Side-chain replacements in a minibinder against ADP-ribose pyrophosphatase

The target was ADP-ribose pyrophosphatase from Flavobacteriales, possibly a single domain of it: MTPTAFTIRIYGLLIHNNQLLLSRENILGEIFTKFPGGGLEFGEGIMDCLHREFREEVDISLSKAEHFYTSEIYVESAFHNPPKQVLCVYYLVETEEIDKIKIGNPKRTETLLKDEDQILYWCPLEKLKEQGIELPLDKLVIEKLLS

The starting binder had 94 residues: SKEMLRSLVKFIEHINMANLERVAPKAAEQLQELHAEMKAADARGEAITVDQMRRLAPIFKELAEGLKSKGGNPVLRKAIEGKIRKLEAALAAQ

Predicted structure:
């Protein structure tokens, strides 16, 4: 069945001291590794969404955001029924509030019991490919970031 | 447990069956039948049974293999593989 709706997802790539901010998140009872961000809502712009998601998920304000990549391949969402067509937009982001970020232990995923529970953590750039990120779009973004 | 049954019912409701029918038609049909049974049991406040777990694990294994071999969504495949591990762990504890 061909999707009849889009889901537009806005992500921020926050790098500090050669480390990228990642999230371990519970999605329908399974743990995924993602960039911080989320779905664009009706009535807001892309930049509104990026700032809102970082305030909600990371509890920081962004001082700079620069477009990095917009997805160019067809992707269907895994967990919508009916499925939605996915469009992802990735920004390189900066903040003056690095010390405010609440960092957890990405190995203690047993504490992520409810849908949308998450743990934020710093991942050295050289270890990004070892994080179990399986989405082809996110893998492509990692390749672009490392080149 | 009641939490496991509810979690599995919710998970299956978020999957598009047409995509599963394309990659593993027999397993997709079996999943639809078992899901209806599990959904009714969840509505009655029941816990997942050993029989339901024993039937569900091989269904998910066939779905995961179909998604792998016929180019299905890799995020969905990873999620199904996680469910298989949880089912097998629960069955081993019986």
């Amino acid at each position: 069945m061909t999707p009849t709706a889009f889901t537009i997802r806005i992500y921020g790539l926050l790098i500090h001291n050669n480390q990228l901010l990642l999230s371990r998140e519970n999605i329908l009872g399974e743990i995924f590794t993602k960039f911080p961000g989320g779905g664009l809502e009706f009535g807001e712009g892309i930049m509104d969404c990026l700032h809102r998601e970082f305030r909600e998920e990371v509890d920081i304000s962004l001082s700079k955001a620069e477009h990095f990549y917009t997805s160019e391949i067809y992707v269907e969402s895994a967990f919508h029924n009916p499925p939605k067509q996915v469009l992802c937009v990735y920004y390189l982001v900066e903040t003056e509030e690095i010390d405010k970020i609440k960092i957890g232990n990405p190995k203690r995923t047993e504490t992520l019991l409810k849908d949308e529970d998450q743990i934020l953590y710093w991942c050295p750039l050289e270890k990004l490919k070892e994080q179990g990120i399986e989405l082809p779009l996110d893998k492509l973004v990692i390749e672009k970031l490392l080149s | 447990s009641k939490e496991m049954l509810r979690s599995l019912v919710k998970f299956i409701e978020h999957i598009n069956m047409a995509n599963l029918e394309r990659v593993a038609p027999k397993a997709a049909e079996q999943l639809q039948e078992l899901h209806a049974e599990m959904k009714a049991a969840d509505a009655r406040g029941e816990a997942i049974t050993v029989d339901q777990m024993r039937r569900l694990a091989p269904i998910f294994k066939e779905l995961a293999e179909g998604l792998k071999s016929k180019g299905g969504n890799p995020v969905l495949r990873k999620a199904i593989e996680g469910k298989i591990r949880k089912l097998e762990a629960a069955l081993a504890a019986q």

The site comprised the target's strand residues Glu30 to Phe32, the adjoining loop residues Leu28 and Gly29, a loop running from Glu76 to Pro83, and another around Glu134 and Leu135. The binder met it with helix 1, helix 5 and a loop beside each. All structures and outcomes described here were computed, and none was measured. Every replacement was made in the binder, on the best design up to that point, called the current lead.

1. With arginine in place of Lys10, the binder was predicted to hold the target about as firmly as before. Lysine, in helix 1, had rested against target Leu28. Arginine did likewise and also formed a salt bridge with target Asp115, an added charge pair that brought no evident gain. The starting design remained the current lead.

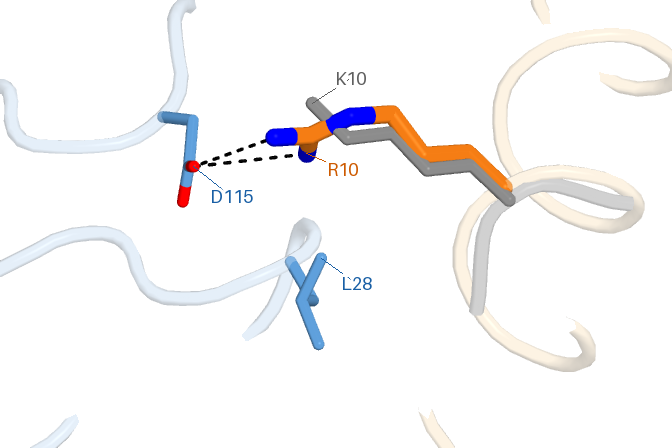
Arginine in place of Lys10 near target Leu28 and Asp115, with the old side chain gray, the new one orange and the target's residues blue. Only one of the repeated predictions is pictured each time, with dashes for its possible hydrogen bonds; the text goes by what most predictions agree on, which may be fewer bonds.

2. Isoleucine in place of Glu13, with alanine in place of Ile15, brought a large decline in predicted affinity. Both original residues, at the end of helix 1 and in the next loop, had hydrogen-bonded through the backbone with target Asn81. The new design could not be placed reliably on the target, and neither replacement could be blamed separately. Both were dropped.

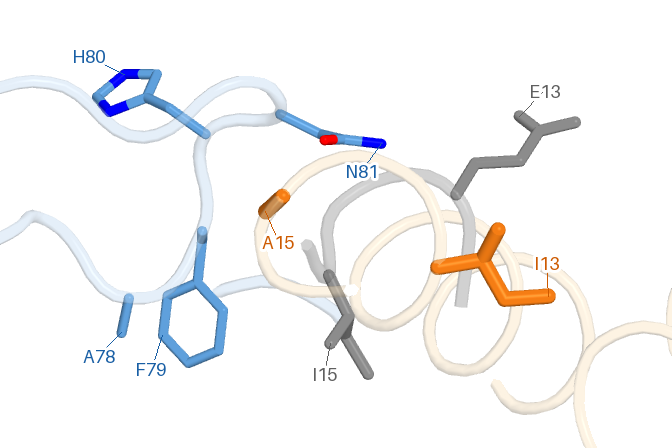
Isoleucine in place of Glu13 and alanine in place of Ile15, laid onto the earlier pose beside target Ala78 to Asn81.

3. The effect of tyrosine in place of Asn73 on computed binding was strongly unfavorable. This asparagine, in the loop before helix 5, had hydrogen-bonded to the backbone of target Glu76 and lain against target Ala78. With tyrosine, the binding arrangement became uncertain, perhaps because a large ring could not stand in for a compact amide. Asn73 was kept.

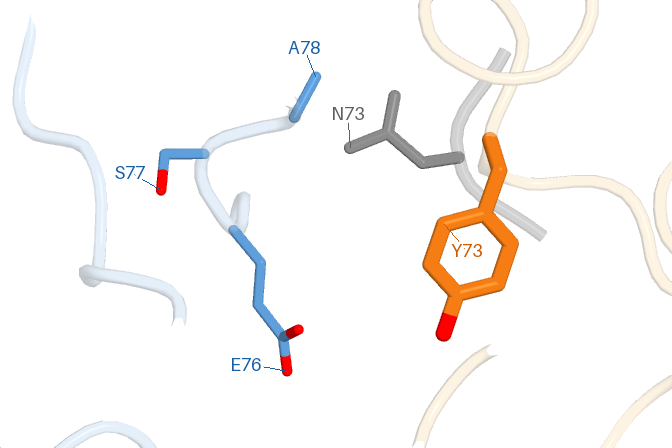
Tyrosine in place of Asn73, with target Glu76, Ser77 and Ala78.

4. Isoleucine in place of Leu76 left the expected affinity essentially as it was. Leucine, in helix 5, had only grazed target Ala78 and Phe79. Isoleucine settled against Ala78 while binder Asn73 lost its contact there, apparently an even exchange. The current lead stood.

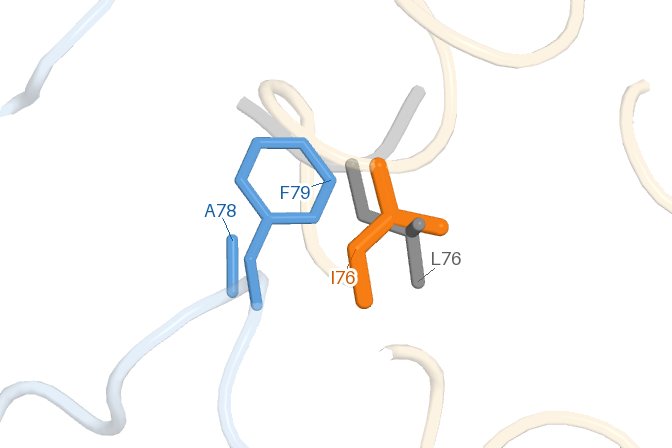
Isoleucine in place of Leu76, with target Ala78 and Phe79.

5. In the presence of glycine in place of Phe11 and aspartate in place of Leu76, modelled binding appeared greatly diminished. No dependable complex emerged. Glycine removed the helix 1 ring that had lain against target Leu28 and Phe79, while aspartate put a charge where leucine had bordered nonpolar groups. Either could have been responsible, and neither was retained.

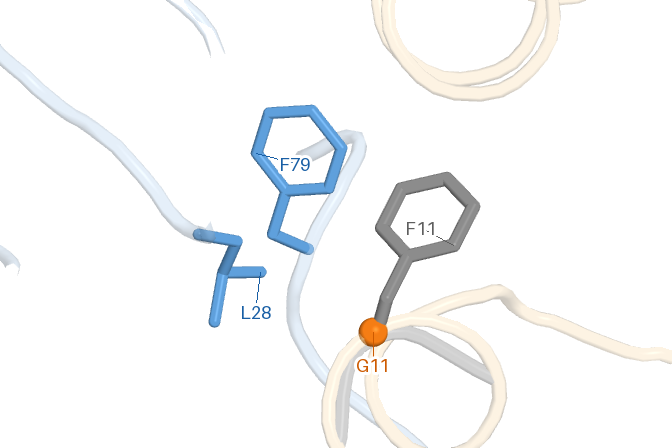
Glycine in place of Phe11, laid onto the earlier pose beside target Leu28 and Phe79.

6. With lysine in place of Arg6, the binder's predicted hold on the target was about the same. Neither residue at this helix 1 position made lasting contact with the target, and the positive charge was conserved. Arg6 stayed.

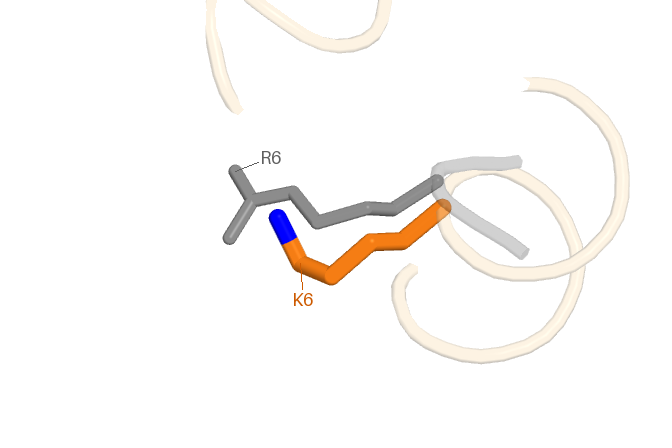
Lysine in place of Arg6, with no target residue near enough to be drawn.

7. Methionine in place of Asn73, with histidine in place of Lys86, produced a steep fall in computed affinity. The binder's position became unclear. Methionine lacked the amide that had suited the target backbone at Glu76. Histidine, shorter and mostly neutral, seemed a poor substitute for a helix 5 lysine that had paired with target Glu30 and hydrogen-bonded to the backbone of target Gly29. The two effects were inseparable, and the design was set aside.

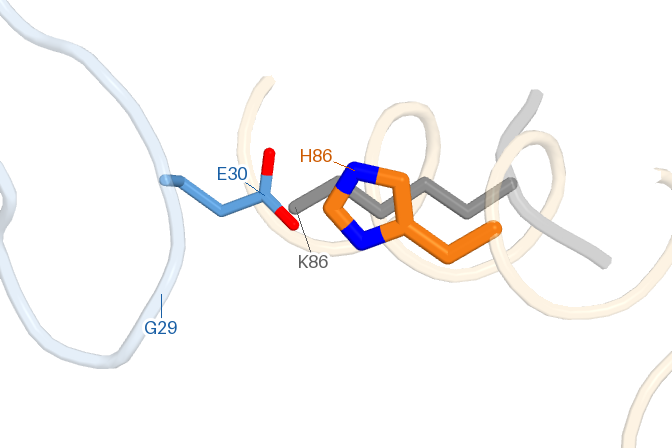
Histidine in place of Lys86, with target Gly29 and Glu30.

8. Tyrosine in place of Phe11 had a highly unfavorable effect on predicted binding. A single added hydroxyl left the complex without a reliable geometry. Phenylalanine's place against target Leu28 and Phe79 may have been too snug or too nonpolar for that group. Phe11 was retained.

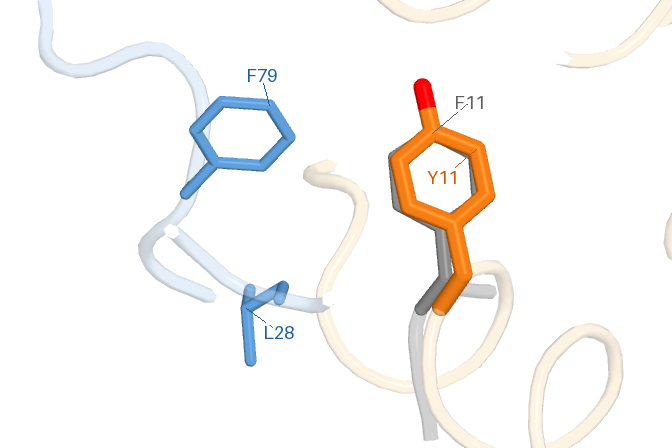
Tyrosine in place of Phe11, with target Leu28 and Phe79.

9. Alanine in place of Val75 improved the expected affinity. Valine, in helix 5, had touched target Phe32, Ala78, Phe79 and Leu135, whereas alanine reached only the phenylalanines. Elsewhere, binder Ile15 took over from binder His14 against target Phe79. Binder Ile15 and Asn16 gave up their hydrogen bonds to target Asn81, and Asn16 bonded instead to target Glu76 and the Ser77 backbone. The smaller side chain may have allowed a better seating on this target loop. This design became the current lead.

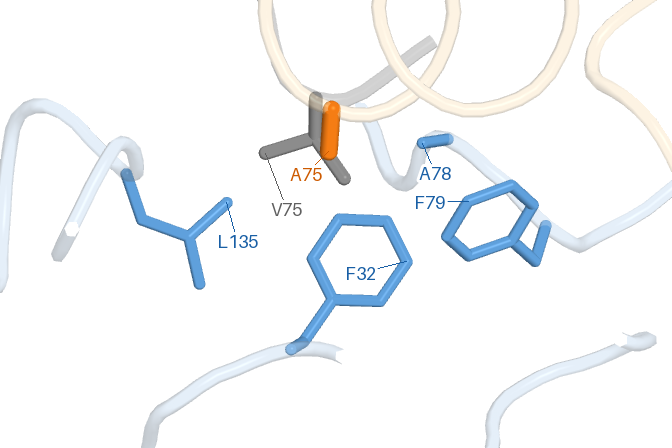
Alanine in place of Val75, with target Phe32, Ala78, Phe79 and Leu135.

10. With tyrosine in place of Ile15, computed binding appeared much diminished. Isoleucine had made a nonpolar contact from its loop to target Phe79, and the new design found no trustworthy fit. The longer, hydroxyl-bearing ring was possibly too bulky there. Ile15 was kept.

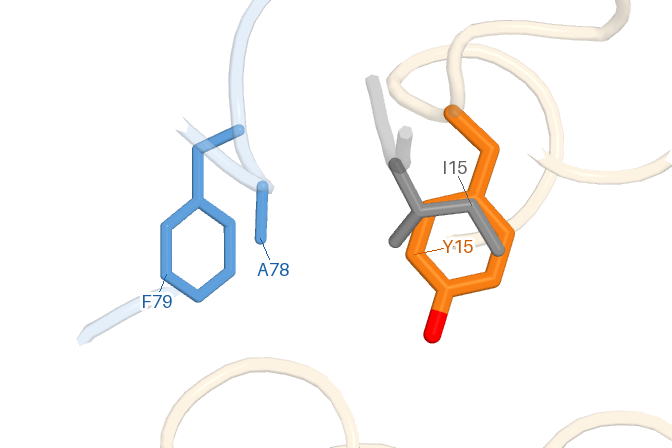
Tyrosine in place of Ile15, with target Ala78 and Phe79.

11. With threonine in place of Asn16, the binder was predicted to hold the target far less firmly. This loop asparagine had hydrogen-bonded to target Glu76 and the Ser77 backbone, paired backbone to backbone with target Ala78, and rested on Ala78 and Pro83. Threonine kept only the Pro83 contact, and binder Ala75 parted from target Phe79. A short, branched alcohol apparently could not reproduce the amide's bonds, so Asn16 stayed.

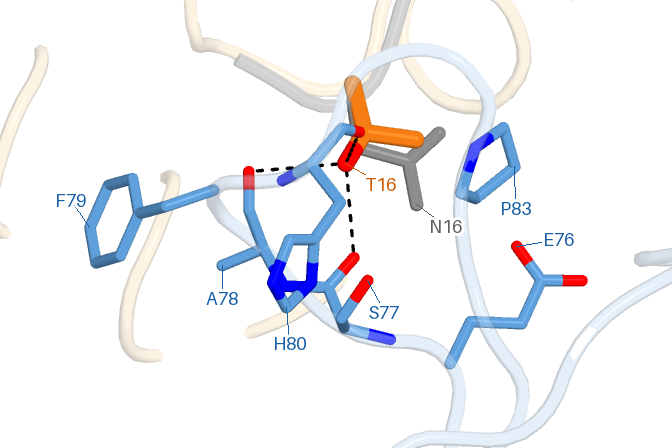
Threonine in place of Asn16, with target Glu76 to His80 and Pro83.

12. Proline in place of Gly71 gave a rise in computed affinity. Neither residue touched the target consistently, so contacts did not explain the result. Proline restricts backbone motion and may have steadied the loop leading to helix 5. The design, carrying Pro71 and Ala75, became the current lead.

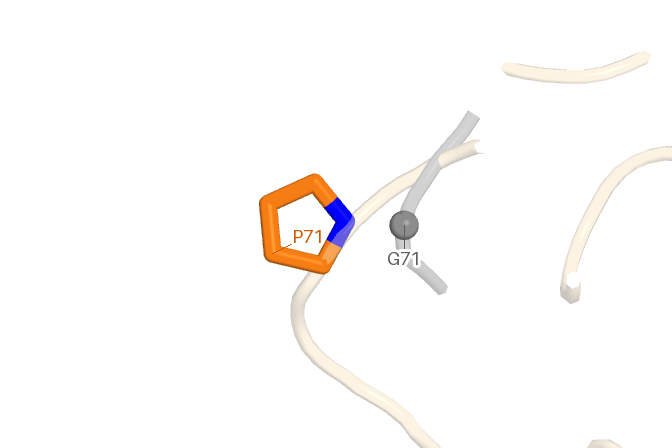
Proline in place of Gly71, with no target residue within drawing range.

13. The effect of asparagine in place of Asp42 on predicted binding was negligible. The position lay in helix 3 and engaged the target in neither design, which probably made its charge unimportant. The current lead was unchanged.

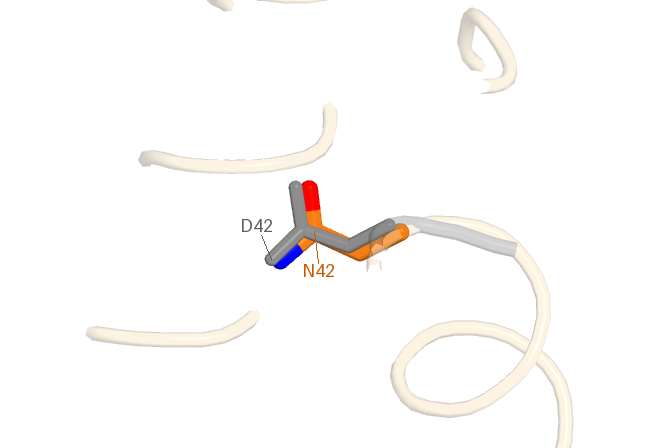
Asparagine in place of Asp42, with no target residue close enough to show.

14. Valine in place of Asn73 greatly weakened the expected affinity. Asparagine had lain against target Ala78, but valine made no persistent contact, and new packing between binder Lys83 and target Glu30 did not compensate. Together with the tyrosine and methionine designs, this suggested that the loop needed a small polar residue. Asn73 again remained.

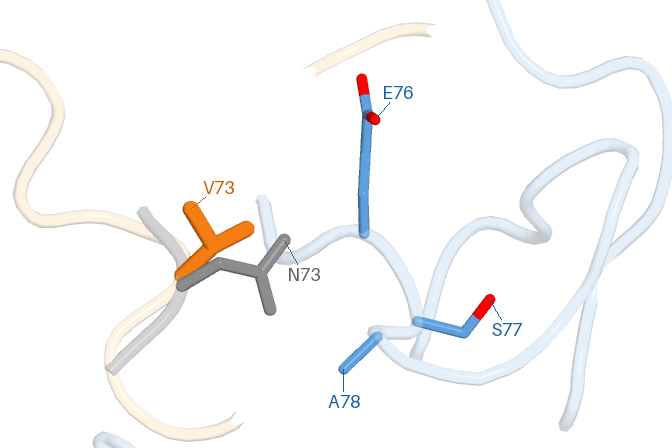
Valine in place of Asn73, with target Glu76, Ser77 and Ala78.

15. In the presence of alanine in place of Asn19 and tyrosine in place of Lys78, modelled binding appeared enhanced. Position 19, in helix 2, only brushed target Glu76 before and after. In helix 5, tyrosine, like lysine, hydrogen-bonded to the backbone of target Ile31 and lay against target Phe32 and Glu134. Binder Leu76 gained packing on target Ala78 and binder Lys83 on target Glu30, while binder Ala75 left target Phe32. A rigid ring with a polar tip plausibly suited the strand, although neither replacement was tested alone. Both entered the current lead.

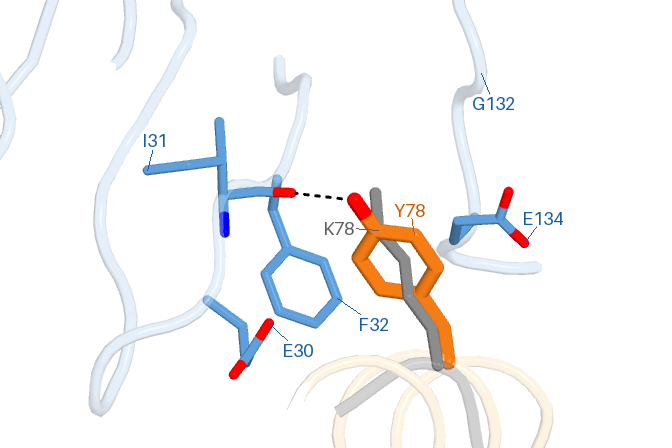
Tyrosine in place of Lys78, with target Glu30 to Phe32, Gly132 and Glu134.

16. With valine in place of Asn16, the binder's predicted hold was much weaker. Valine preserved the backbone pairing with target Ala78 and the packing on Ala78 and Pro83, but not the hydrogen bonds to target Glu76 and Ser77. Binder His14 also lost its backbone bond with target His80, and binder Ala18 left Pro83. Small gains at target Asn81 and Pro136 did not offset this. As with threonine, the missing amide seemed the likeliest cause, and Asn16 was kept.

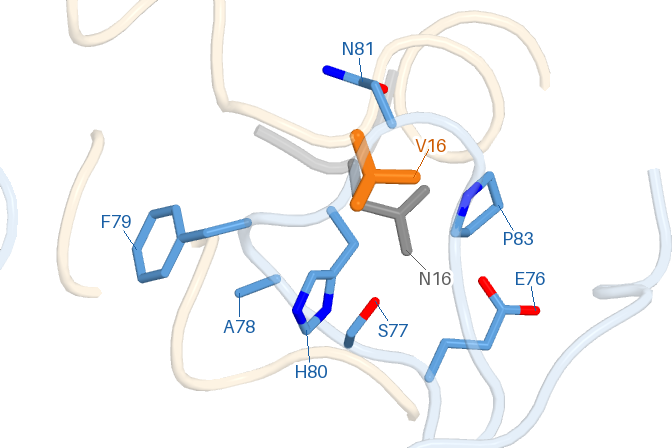
Valine in place of Asn16, with target Glu76 to Asn81 and Pro83.

17. Glutamine in place of Arg22, with aspartate in place of Ala79, led to a large drop in computed affinity. Arginine, in helix 2, had formed a salt bridge with target Glu76, while glutamine made no stable contact. Alanine, in helix 5, had rested on target Phe79. The binder now took a different pose, with aspartate beside target Ile15 to Asn18. Losing the charge pair or bringing a carboxylate against the ring could each have displaced it. Neither replacement was adopted.

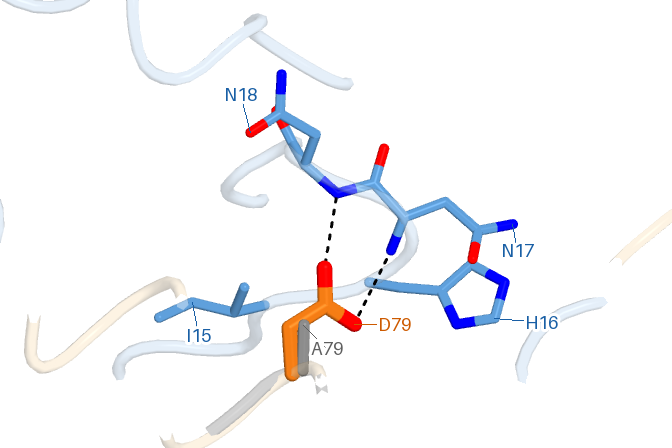
Aspartate in place of Ala79 near target Ile15 to Asn18, with the old binder laid onto the new pose.

18. Tyrosine in place of Arg22, with isoleucine in place of Tyr78, had an unfavorable effect on predicted binding. The salt bridge to target Glu76 disappeared. Isoleucine still met target Phe32 and Glu134 but could not hydrogen-bond to the Ile31 backbone. Binder Pro74 and Ala75 gained nonpolar contacts, and binder Asn73 lost its own with target Ala78. Either missing polar interaction might have accounted for the decline, and the current lead stood.

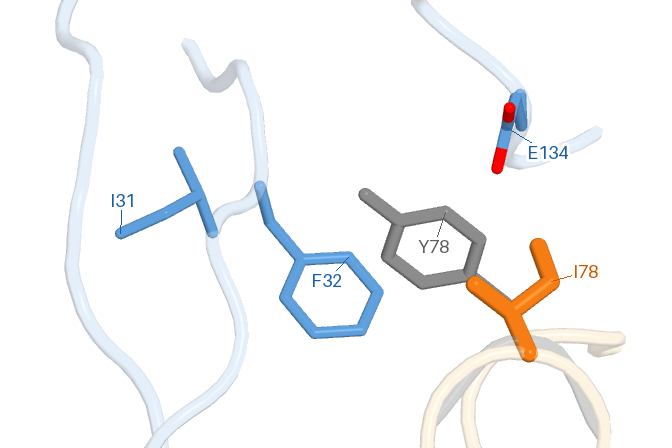
Isoleucine in place of Tyr78, with target Ile31, Phe32 and Glu134.

The best design overall was design 15, which carried Ala19, Pro71, Ala75 and Tyr78. It was predicted to bind far better than the start, through a confidently modelled interface. Its sequence was: SKEMLRSLVKFIEHINMAALERVAPKAAEQLQELHAEMKAADARGEAITVDQMRRLAPIFKELAEGLKSKPGNPALRYAIEGKIRKLEAALAAQ

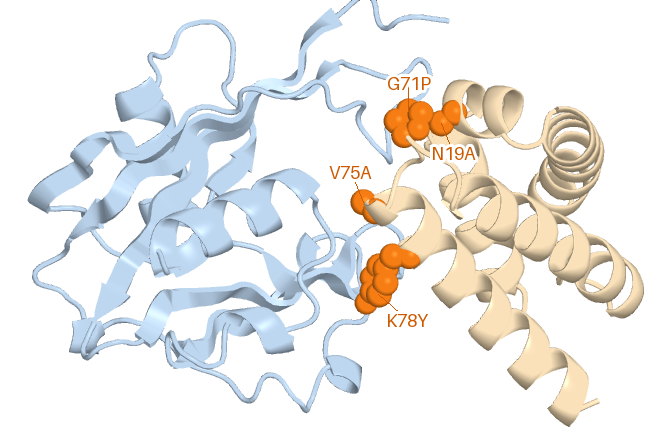
The whole final complex, with the target pale blue, the binder pale orange and the side chains that differ from the start as orange spheres.

Against the target loop from Glu76 to Pro83, the predictions favored small amides at binder positions 16 and 73, able to hydrogen-bond to its backbone. They also favored phenylalanine at binder position 11, against target Leu28, and isoleucine at 15, against target Phe79. Alanine was preferred to valine at binder position 75, and proline to glycine at 71, away from the contact surface.

Other preferences rested on contacts and paired replacements, and were less certain. These were a small nonpolar residue at binder position 79, a side chain at 78 that could both cover target Phe32 and bond to the Ile31 backbone, and positive charges at 22, facing target Glu76, and at 83 and 86, facing target Glu30. The predictions argued against branched substitutes for either asparagine, tyrosine at binder positions 11, 15 or 73, and, more tentatively, acidic groups near target Phe79.